The target is 5-formyltetrahydrofolate cyclo-ligase from Bacteroidaceae: MSQNNETKIDSYITALMTVYSPATNESDATHWFSTEDVYEAIKKIDPGTSVSLEDVYNSLLMGGFRFQPRPGTLGCEFRWMFKQK

The starting binder is a nanobody (VHH) of 124 residues: EVQLLESGGGEVQPGGSLRLSCAASGFTFSSYLMSWYRQAPGKQREWVSYITPKGHTGYAESVKGRFTISRDNAKNTLYLQMSSLRAEDTAVYYCAKLKELDRLYSGRDTKLVWGQGTLVTVKP

The predicted pose of the binder on its target:
Amino acid sequence: MSQNNETKIDSYITALMTVYSPATNESDATHWFSTEDVYEAIKKIDPGTSVSLEDVYNSLLMGGFRFQPRPGTLGCEFRWMFKQK
Amino acid sequence: EVQLLESGGGEVQPGGSLRLSCAASGFTFSSYLMSWYRQAPGKQREWVSYITPKGHTGYAESVKGRFTISRDNAKNTLYLQMSSLRAEDTAVYYCAKLKELDRLYSGRDTKLVWGQGTLVTVKP
């Protein structure tokens, strides 16, 4: 486990939180992003990053974001609930 | 062949408790996100709770604080501890195998595997 990756991912999550906050329930959620969506956004900023999908998942979880099935789908498509500021 | 066998359902009074179990076989249980779903009479199946391979959990708002999901990877068993049961909790409860940890993070669809279900009836 790389400490540098954890430090970098925390900075990306902090930047994300200037635009979004964690939604606490479905009615507050303005955006439903997959872990892969967030990872791809990080790769656009830092294409050489060694940050993994697991790193993104753990950092979002520790940031207070909630992960659950998106409403109106098959009930098996898990997404993070984001509230746009 | 993947097998999921739910048990522990039954009839209970409002405010009561039940513990559901799901015995899993035919796959590497410890590698998968596991979930409980339920289907009340005349309603669509709805998500109840999940637990990841590393033990992180999530709950539907309607059950948060009353239900606890857990897993025992050594026994290949998923659990749902239900407390403070209400009439609206009456449903057939299903265990579901979802995604390996590495695939948990993809937004791509995956096929669910379901158990047979176990009936929970909370008397009005």

The site on the target includes helical residues such as T35, E36, E54, Y57 and L61, the strand residues F67, Q68, P69, F78 and R79, and a loop running from L74 to E77. The starting nanobody meets it with all three complementarity-determining regions (CDRs) and part of its framework. Numbering is sequential along each chain and follows no antibody scheme.

Every structure and verdict here reflects how a computer model sees the interface, and none comes from a laboratory measurement. Each design is made from, and compared with, the best one so far, called the template.

What's the binding verdict on T52D? Favorable: stronger binding is predicted. In CDR2, threonine only grazes the target's Y57, whereas aspartate forms a hydrogen bond with it. A carboxylate is a good acceptor for a tyrosine hydroxyl, so this bond probably accounts for the gain. T52D enters the template.

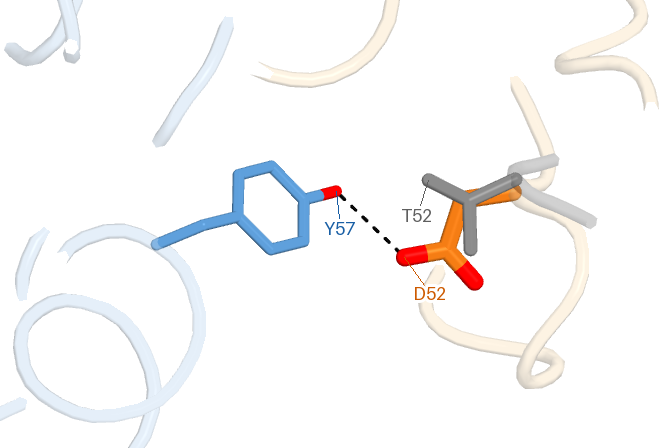
T52D beside target Y57, with the old side chain in gray, the new one in orange and the target's residues in blue. Throughout, dashed lines are the polar contacts of just the one model drawn; the description keeps to bonds found in a majority of the models.

Is K54Y expected to increase the affinity of the binder for the target? No; no real change is expected. This CDR2 lysine forms a salt bridge with target E54. Tyrosine hydrogen-bonds to the same glutamate and lies against target Y57 and N58. The new contacts seem to be worth about as much as the charge pair they replace, and the template keeps K54.

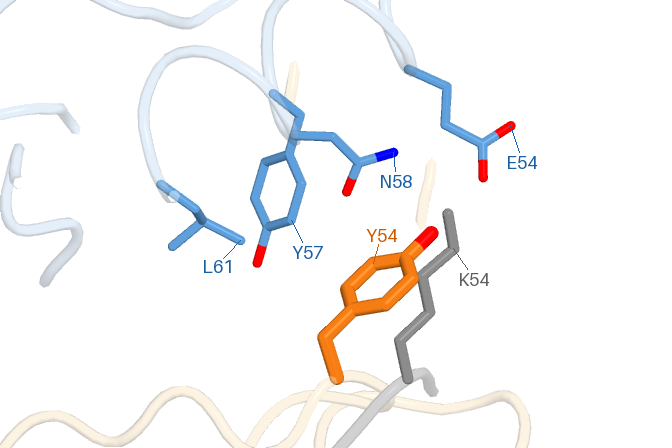
K54Y with target E54, Y57, N58 and L61.

If we make H56K, do we lose affinity? Yes, predicted affinity falls. Histidine and lysine both rest against target L61 from this CDR2 position, but elsewhere binder L98 loses its contact with target F78. A compact ring may suit the leucine surface better than a flexible, charged chain, although the local contacts do not settle the matter. H56 stays.

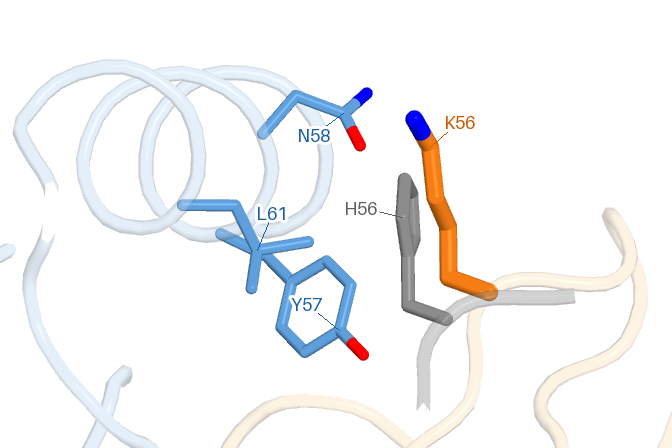
H56K with target Y57, N58 and L61.

What's the verdict on Y50D? Unfavorable: the model predicts weaker binding. This CDR2 tyrosine does two jobs, hydrogen-bonding to the backbone of target F67 and packing against target F67 and F78. Aspartate manages only a slight touch on F78. Binder K54 also loses its salt bridge, and new contacts from binder T57, L104 and T110 do not make up the difference. A short, charged side chain is probably a poor partner for two phenylalanines, and Y50 is retained.

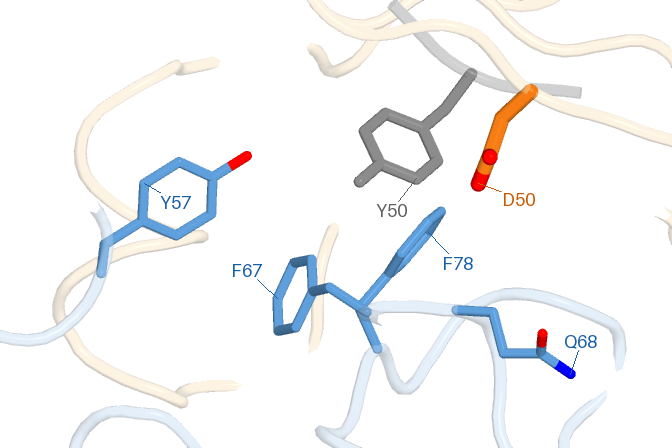
Y50D among target Y57, F67, Q68 and F78.

Is R108I/T110I expected to increase affinity? No; a decrease is expected. In CDR3, R108I gives up a salt bridge with target E36, while T110I turns a marginal contact with target C76 into closer packing. Binder L98 and L112 also lose their packing on target F78 and C76, respectively. The missing charge pair is a plausible cost, but the effects of the two substitutions cannot be separated. Neither is kept.

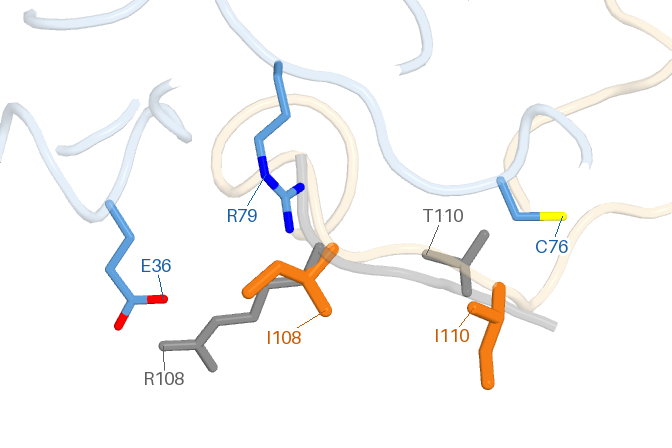
R108I/T110I with target E36, C76 and R79.

If we make D52W, do we lose affinity? Yes, computed affinity falls. Tryptophan still hydrogen-bonds to target Y57 and also packs against it, so the contacts alone do not explain the loss. The position may prefer a small acceptor to a bulky ring that donates its hydrogen bond. The template holds on to D52.

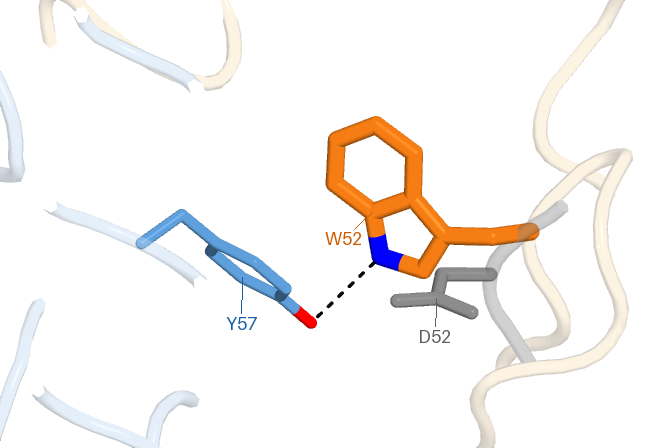
D52W beside target Y57.

What's the binding verdict on S35G? Indifferent: no real change is predicted. The CDR1 serine only brushes target F78, and glycine makes no lasting contact with the target. There appears to be little here to lose, and the template is unchanged.

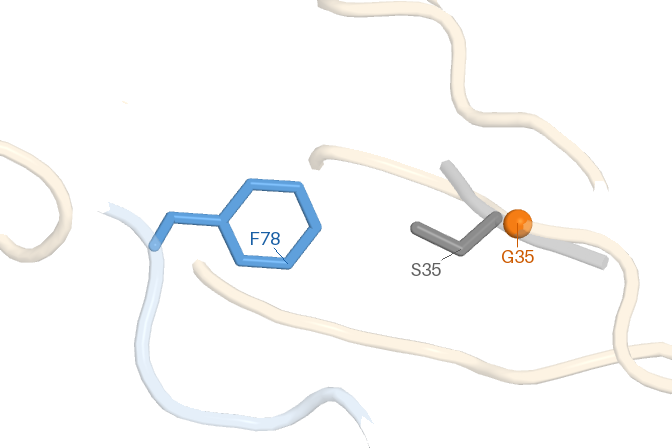
S35G near target F78.

Is H56E/G107V expected to raise the binder's affinity? No; it is expected to lower it. In the template, H56 of CDR2 lies against target L61, and G107 of CDR3 makes a backbone hydrogen bond to target R79. The variant cannot be placed on the target reliably, so its contacts are unknown. A charge beside leucine could be costly, as could a branched side chain in place of glycine, but neither can be singled out. Both substitutions are dropped.

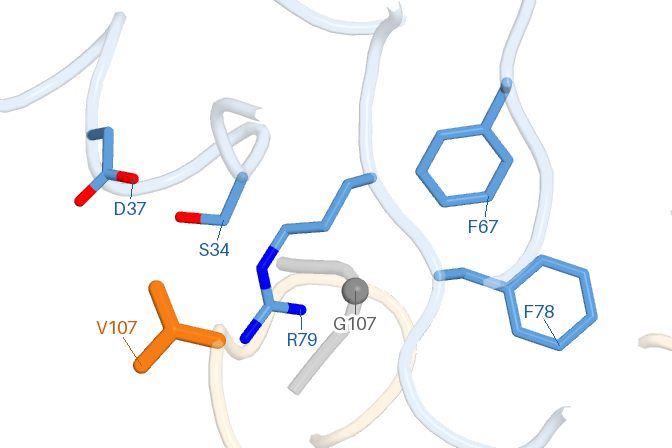
G107V, with the variant laid onto the template's pose, among target S34, D37, F67, F78 and R79.

If we make S106N, do we lose affinity? No, predicted affinity is kept at about the same level. Serine and asparagine both sit at the edge of contact with target S34 and E36. This CDR3 position seems to tolerate swapping one small polar residue for another, and with nothing gained, S106 remains.

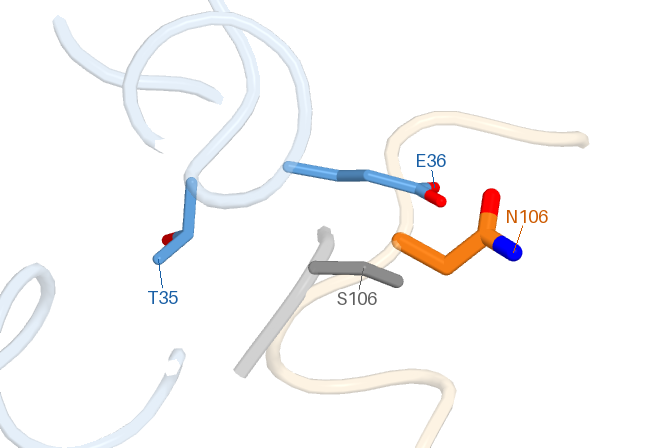
S106N near target T35 and E36.

What's the verdict on G107L/L112I? Indifferent: modelled binding is about the same. In CDR3, the backbone hydrogen bond from G107 to target R79 disappears, and leucine finds no stable partner on the target. At binder position 112, isoleucine packs against target C76 as leucine does. The contacts do not show why losing the bond carries no net cost. Neither substitution is carried forward.

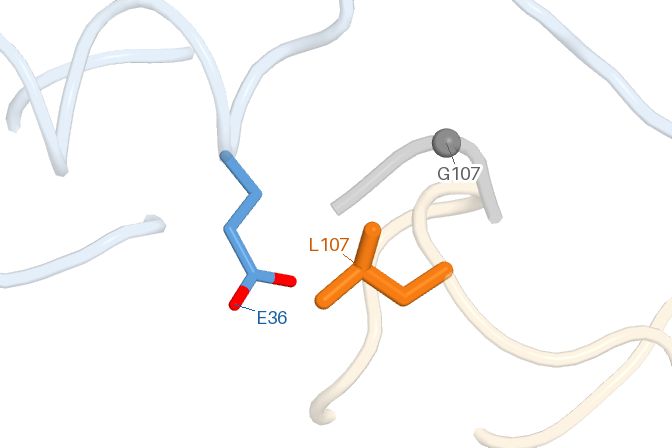
G107L near target E36, with the old binder laid onto the new pose.

Is G58N/Y59H expected to increase the affinity of the binder for the target? Yes, an increase is expected. In CDR2, G58 has no persistent contact, whereas asparagine hydrogen-bonds to target Q68 and to the backbone of target F67. Y59H gives up only a faint touch on Q68. An amide can both donate and accept hydrogen bonds, which suits an exposed strand, so the asparagine may contribute, though it is not tested alone.

The interface also shifts elsewhere. Binder Q44 meets target L74, and binder T110 forms a backbone-to-backbone hydrogen bond with target C76, while the binder's K54 salt bridge and the packing of its L98 and L112 are lost. Both substitutions join T52D in the template.

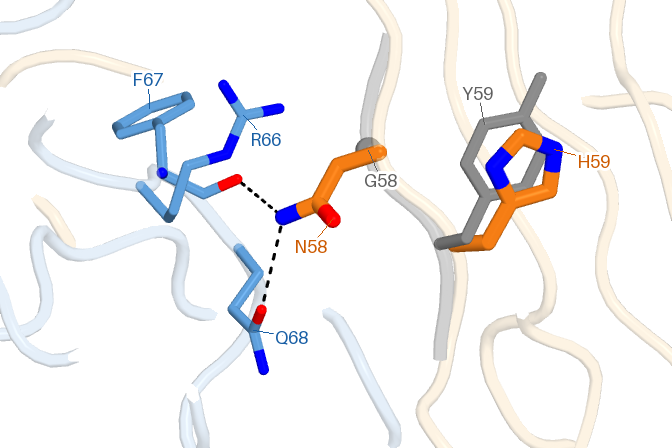
G58N/Y59H alongside target R66, F67 and Q68.

If we make N58G/D109L, do we lose affinity? Yes, predicted affinity falls sharply. Returning binder position 58 to glycine removes the hydrogen bonds to target F67 and Q68. In CDR3, D109 only skims target C76 and E77, while leucine packs against C76. That packing apparently cannot replace the lost bonds, though removing the aspartate may carry a cost of its own. The template stands.

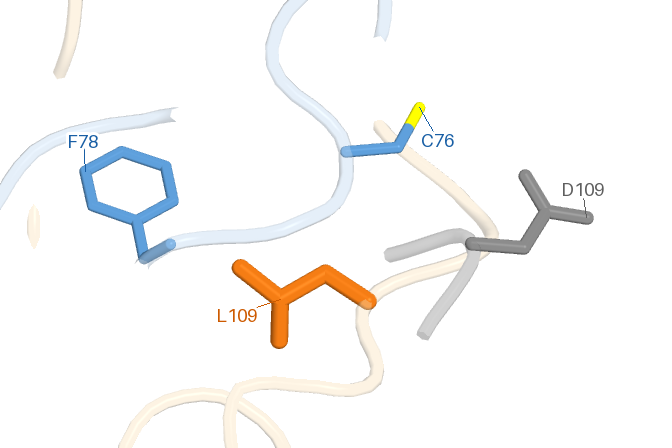
D109L with target C76 and F78, the old binder laid onto the new pose.

What's the binding verdict on G107L by itself? Unfavorable: weaker binding is predicted. The backbone hydrogen bond to target R79 gives way to one with target F78, and leucine settles against target F67 and F78. Its neighbors adjust: binder L104 leaves F78, and binder Y105 loses its packing and backbone pairing with target T35, although Y105 finds other hydrogen bonds and binder R108 meets R79.

The rearrangement probably costs more than the leucine earns. The earlier, neutral design containing G107L has a different template and includes L112I, so the effect seems to depend on context. G107 stays.

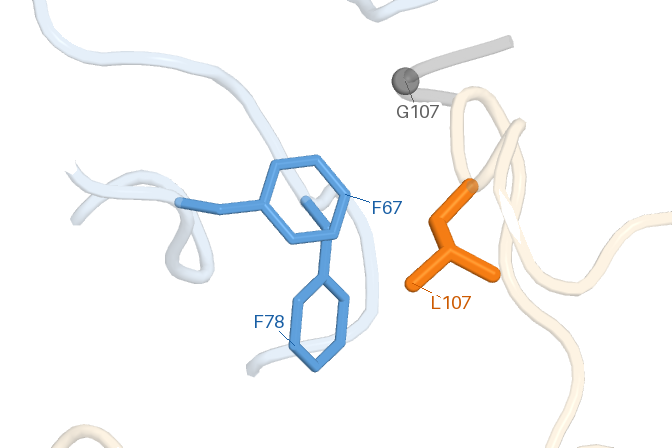
G107L with target F67 and F78, the old binder laid onto the new pose.

Is G107M expected to increase affinity? No; a decrease is expected. Like leucine, methionine trades the bond to target R79 for packing on target F67 and F78 and a backbone bond with F78. Binder L104 and Y105 lose the same contacts as before, and a new hydrogen bond from binder S106 to target E36 does not rescue the design. Even an unbranched side chain appears to unsettle the loop, so the template keeps glycine.

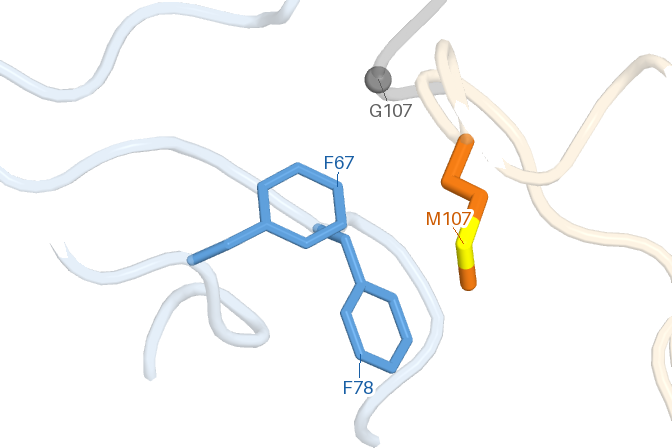
G107M with target F67 and F78, the old binder laid onto the new pose.

If we make S106Y/D109L, do we lose affinity? Yes, computed affinity falls a long way. Tyrosine packs against target E36, which serine hardly reaches, and leucine remains as marginal to target C76 and E77 as aspartate. Binder R108 gains a salt bridge with target D37, but binder Y105 loses its backbone pairing with target T35, which may matter more. Both designs containing D109L fare very poorly, making it a suspect, although neither isolates it. The pair is discarded.

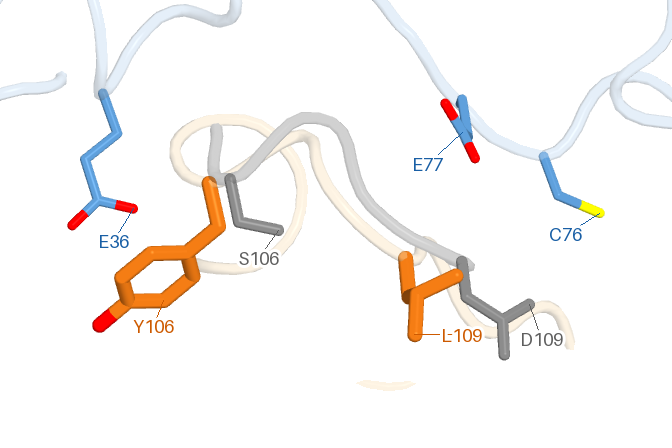
S106Y/D109L with target E36, C76 and E77.

What's the verdict on D52L/G107Y? Strongly unfavorable: much weaker binding is predicted. In the template, these positions hydrogen-bond to target Y57 and R79, respectively. The variant has no trustworthy placement, so any explanation rests on chemistry. A leucine side chain cannot accept a hydrogen bond, and tyrosine may crowd CDR3 where glycine fits. Either or both could be responsible, and neither is kept.

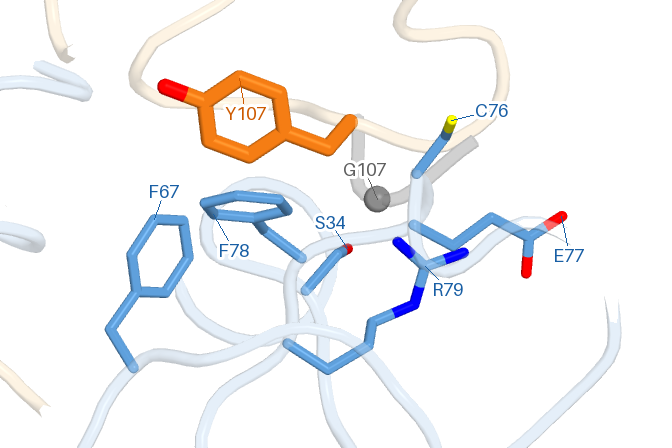
G107Y among target S34, F67, C76, E77, F78 and R79.

Is L112F expected to increase the binder's affinity? Yes, an increase is expected. In the current template, this CDR3 leucine makes only glancing contact with target C76. Phenylalanine reaches target F78, probably benefiting from the contact between aromatic rings. Binder T110 also comes to rest on F78, and framework E61 gains a hydrogen bond to the backbone of target E26. L112F enters the template.

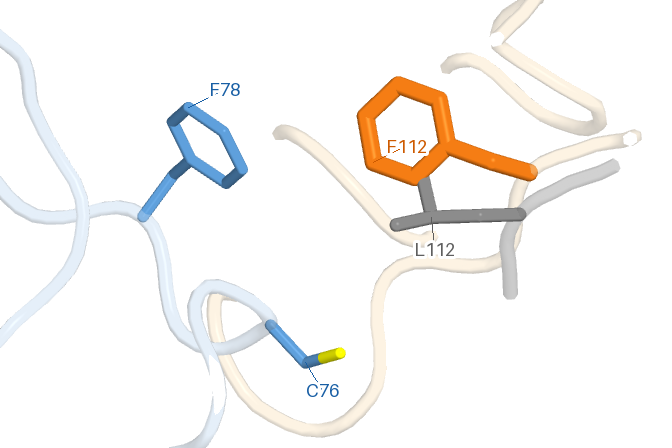
L112F with target C76 and F78.

If we make R108Y, do we lose affinity? Yes, predicted affinity drops steeply. In this template, the CDR3 arginine only lightly touches target E36, C76 and E77, so a broken salt bridge is not the explanation. Tyrosine packs against target R79, and binder G107 gains a backbone bond with target F78. Meanwhile, binder Y105 exchanges its packing and backbone pairing with target T35 for a different hydrogen bond, and binder E61 loses its bond to target E26. Arginine may help by holding a positive charge near the glutamates or by preserving the loop's shape, and it stays.

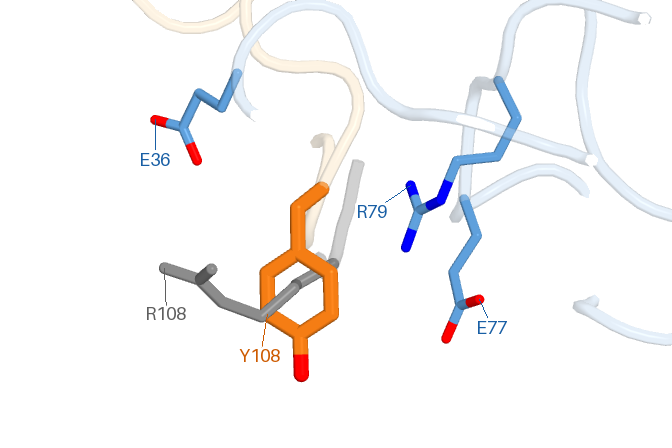
R108Y with target E36, E77 and R79.

The best design overall carries T52D/G58N/Y59H/L112F and is predicted, with a confidently modelled interface, to bind far better than the starting nanobody: EVQLLESGGGEVQPGGSLRLSCAASGFTFSSYLMSWYRQAPGKQREWVSYIDPKGHTNHAESVKGRFTISRDNAKNTLYLQMSSLRAEDTAVYYCAKLKELDRLYSGRDTKFVWGQGTLVTVKP

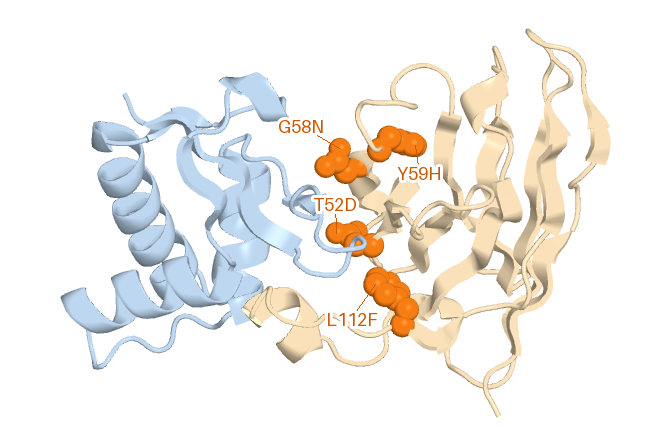
The whole final complex, with the target in pale blue, the binder in pale orange and the side chains of T52D/G58N/Y59H/L112F as orange spheres.

Against this target, the predictions favor a binder that covers target F67 and F78 with aromatic and hydrophobic side chains, here Y50, L104 and F112. Around that patch they favor short polar side chains with definite partners: aspartate at binder position 52 for target Y57, and asparagine at 58, introduced together with H59, for target Q68 and the F67 backbone. Binder H56 suits target L61 better than lysine does, while framework Y37, Q44 and W47 extend the contact to target G75, L74, Q68 and P69.

In CDR3, the predictions favor glycine at 107 and arginine at 108, with Y105 paired to the backbone of target T35 and T110 to that of target C76. They tolerate S35G, K54Y and S106N without rewarding them. They disfavor aspartate at binder position 50, tryptophan at 52, tyrosine at 108 and, in most designs, a larger residue at 107, and they give reason for caution over D109L. Added packing is a poor trade in these models when it displaces backbone contacts that the loop already makes.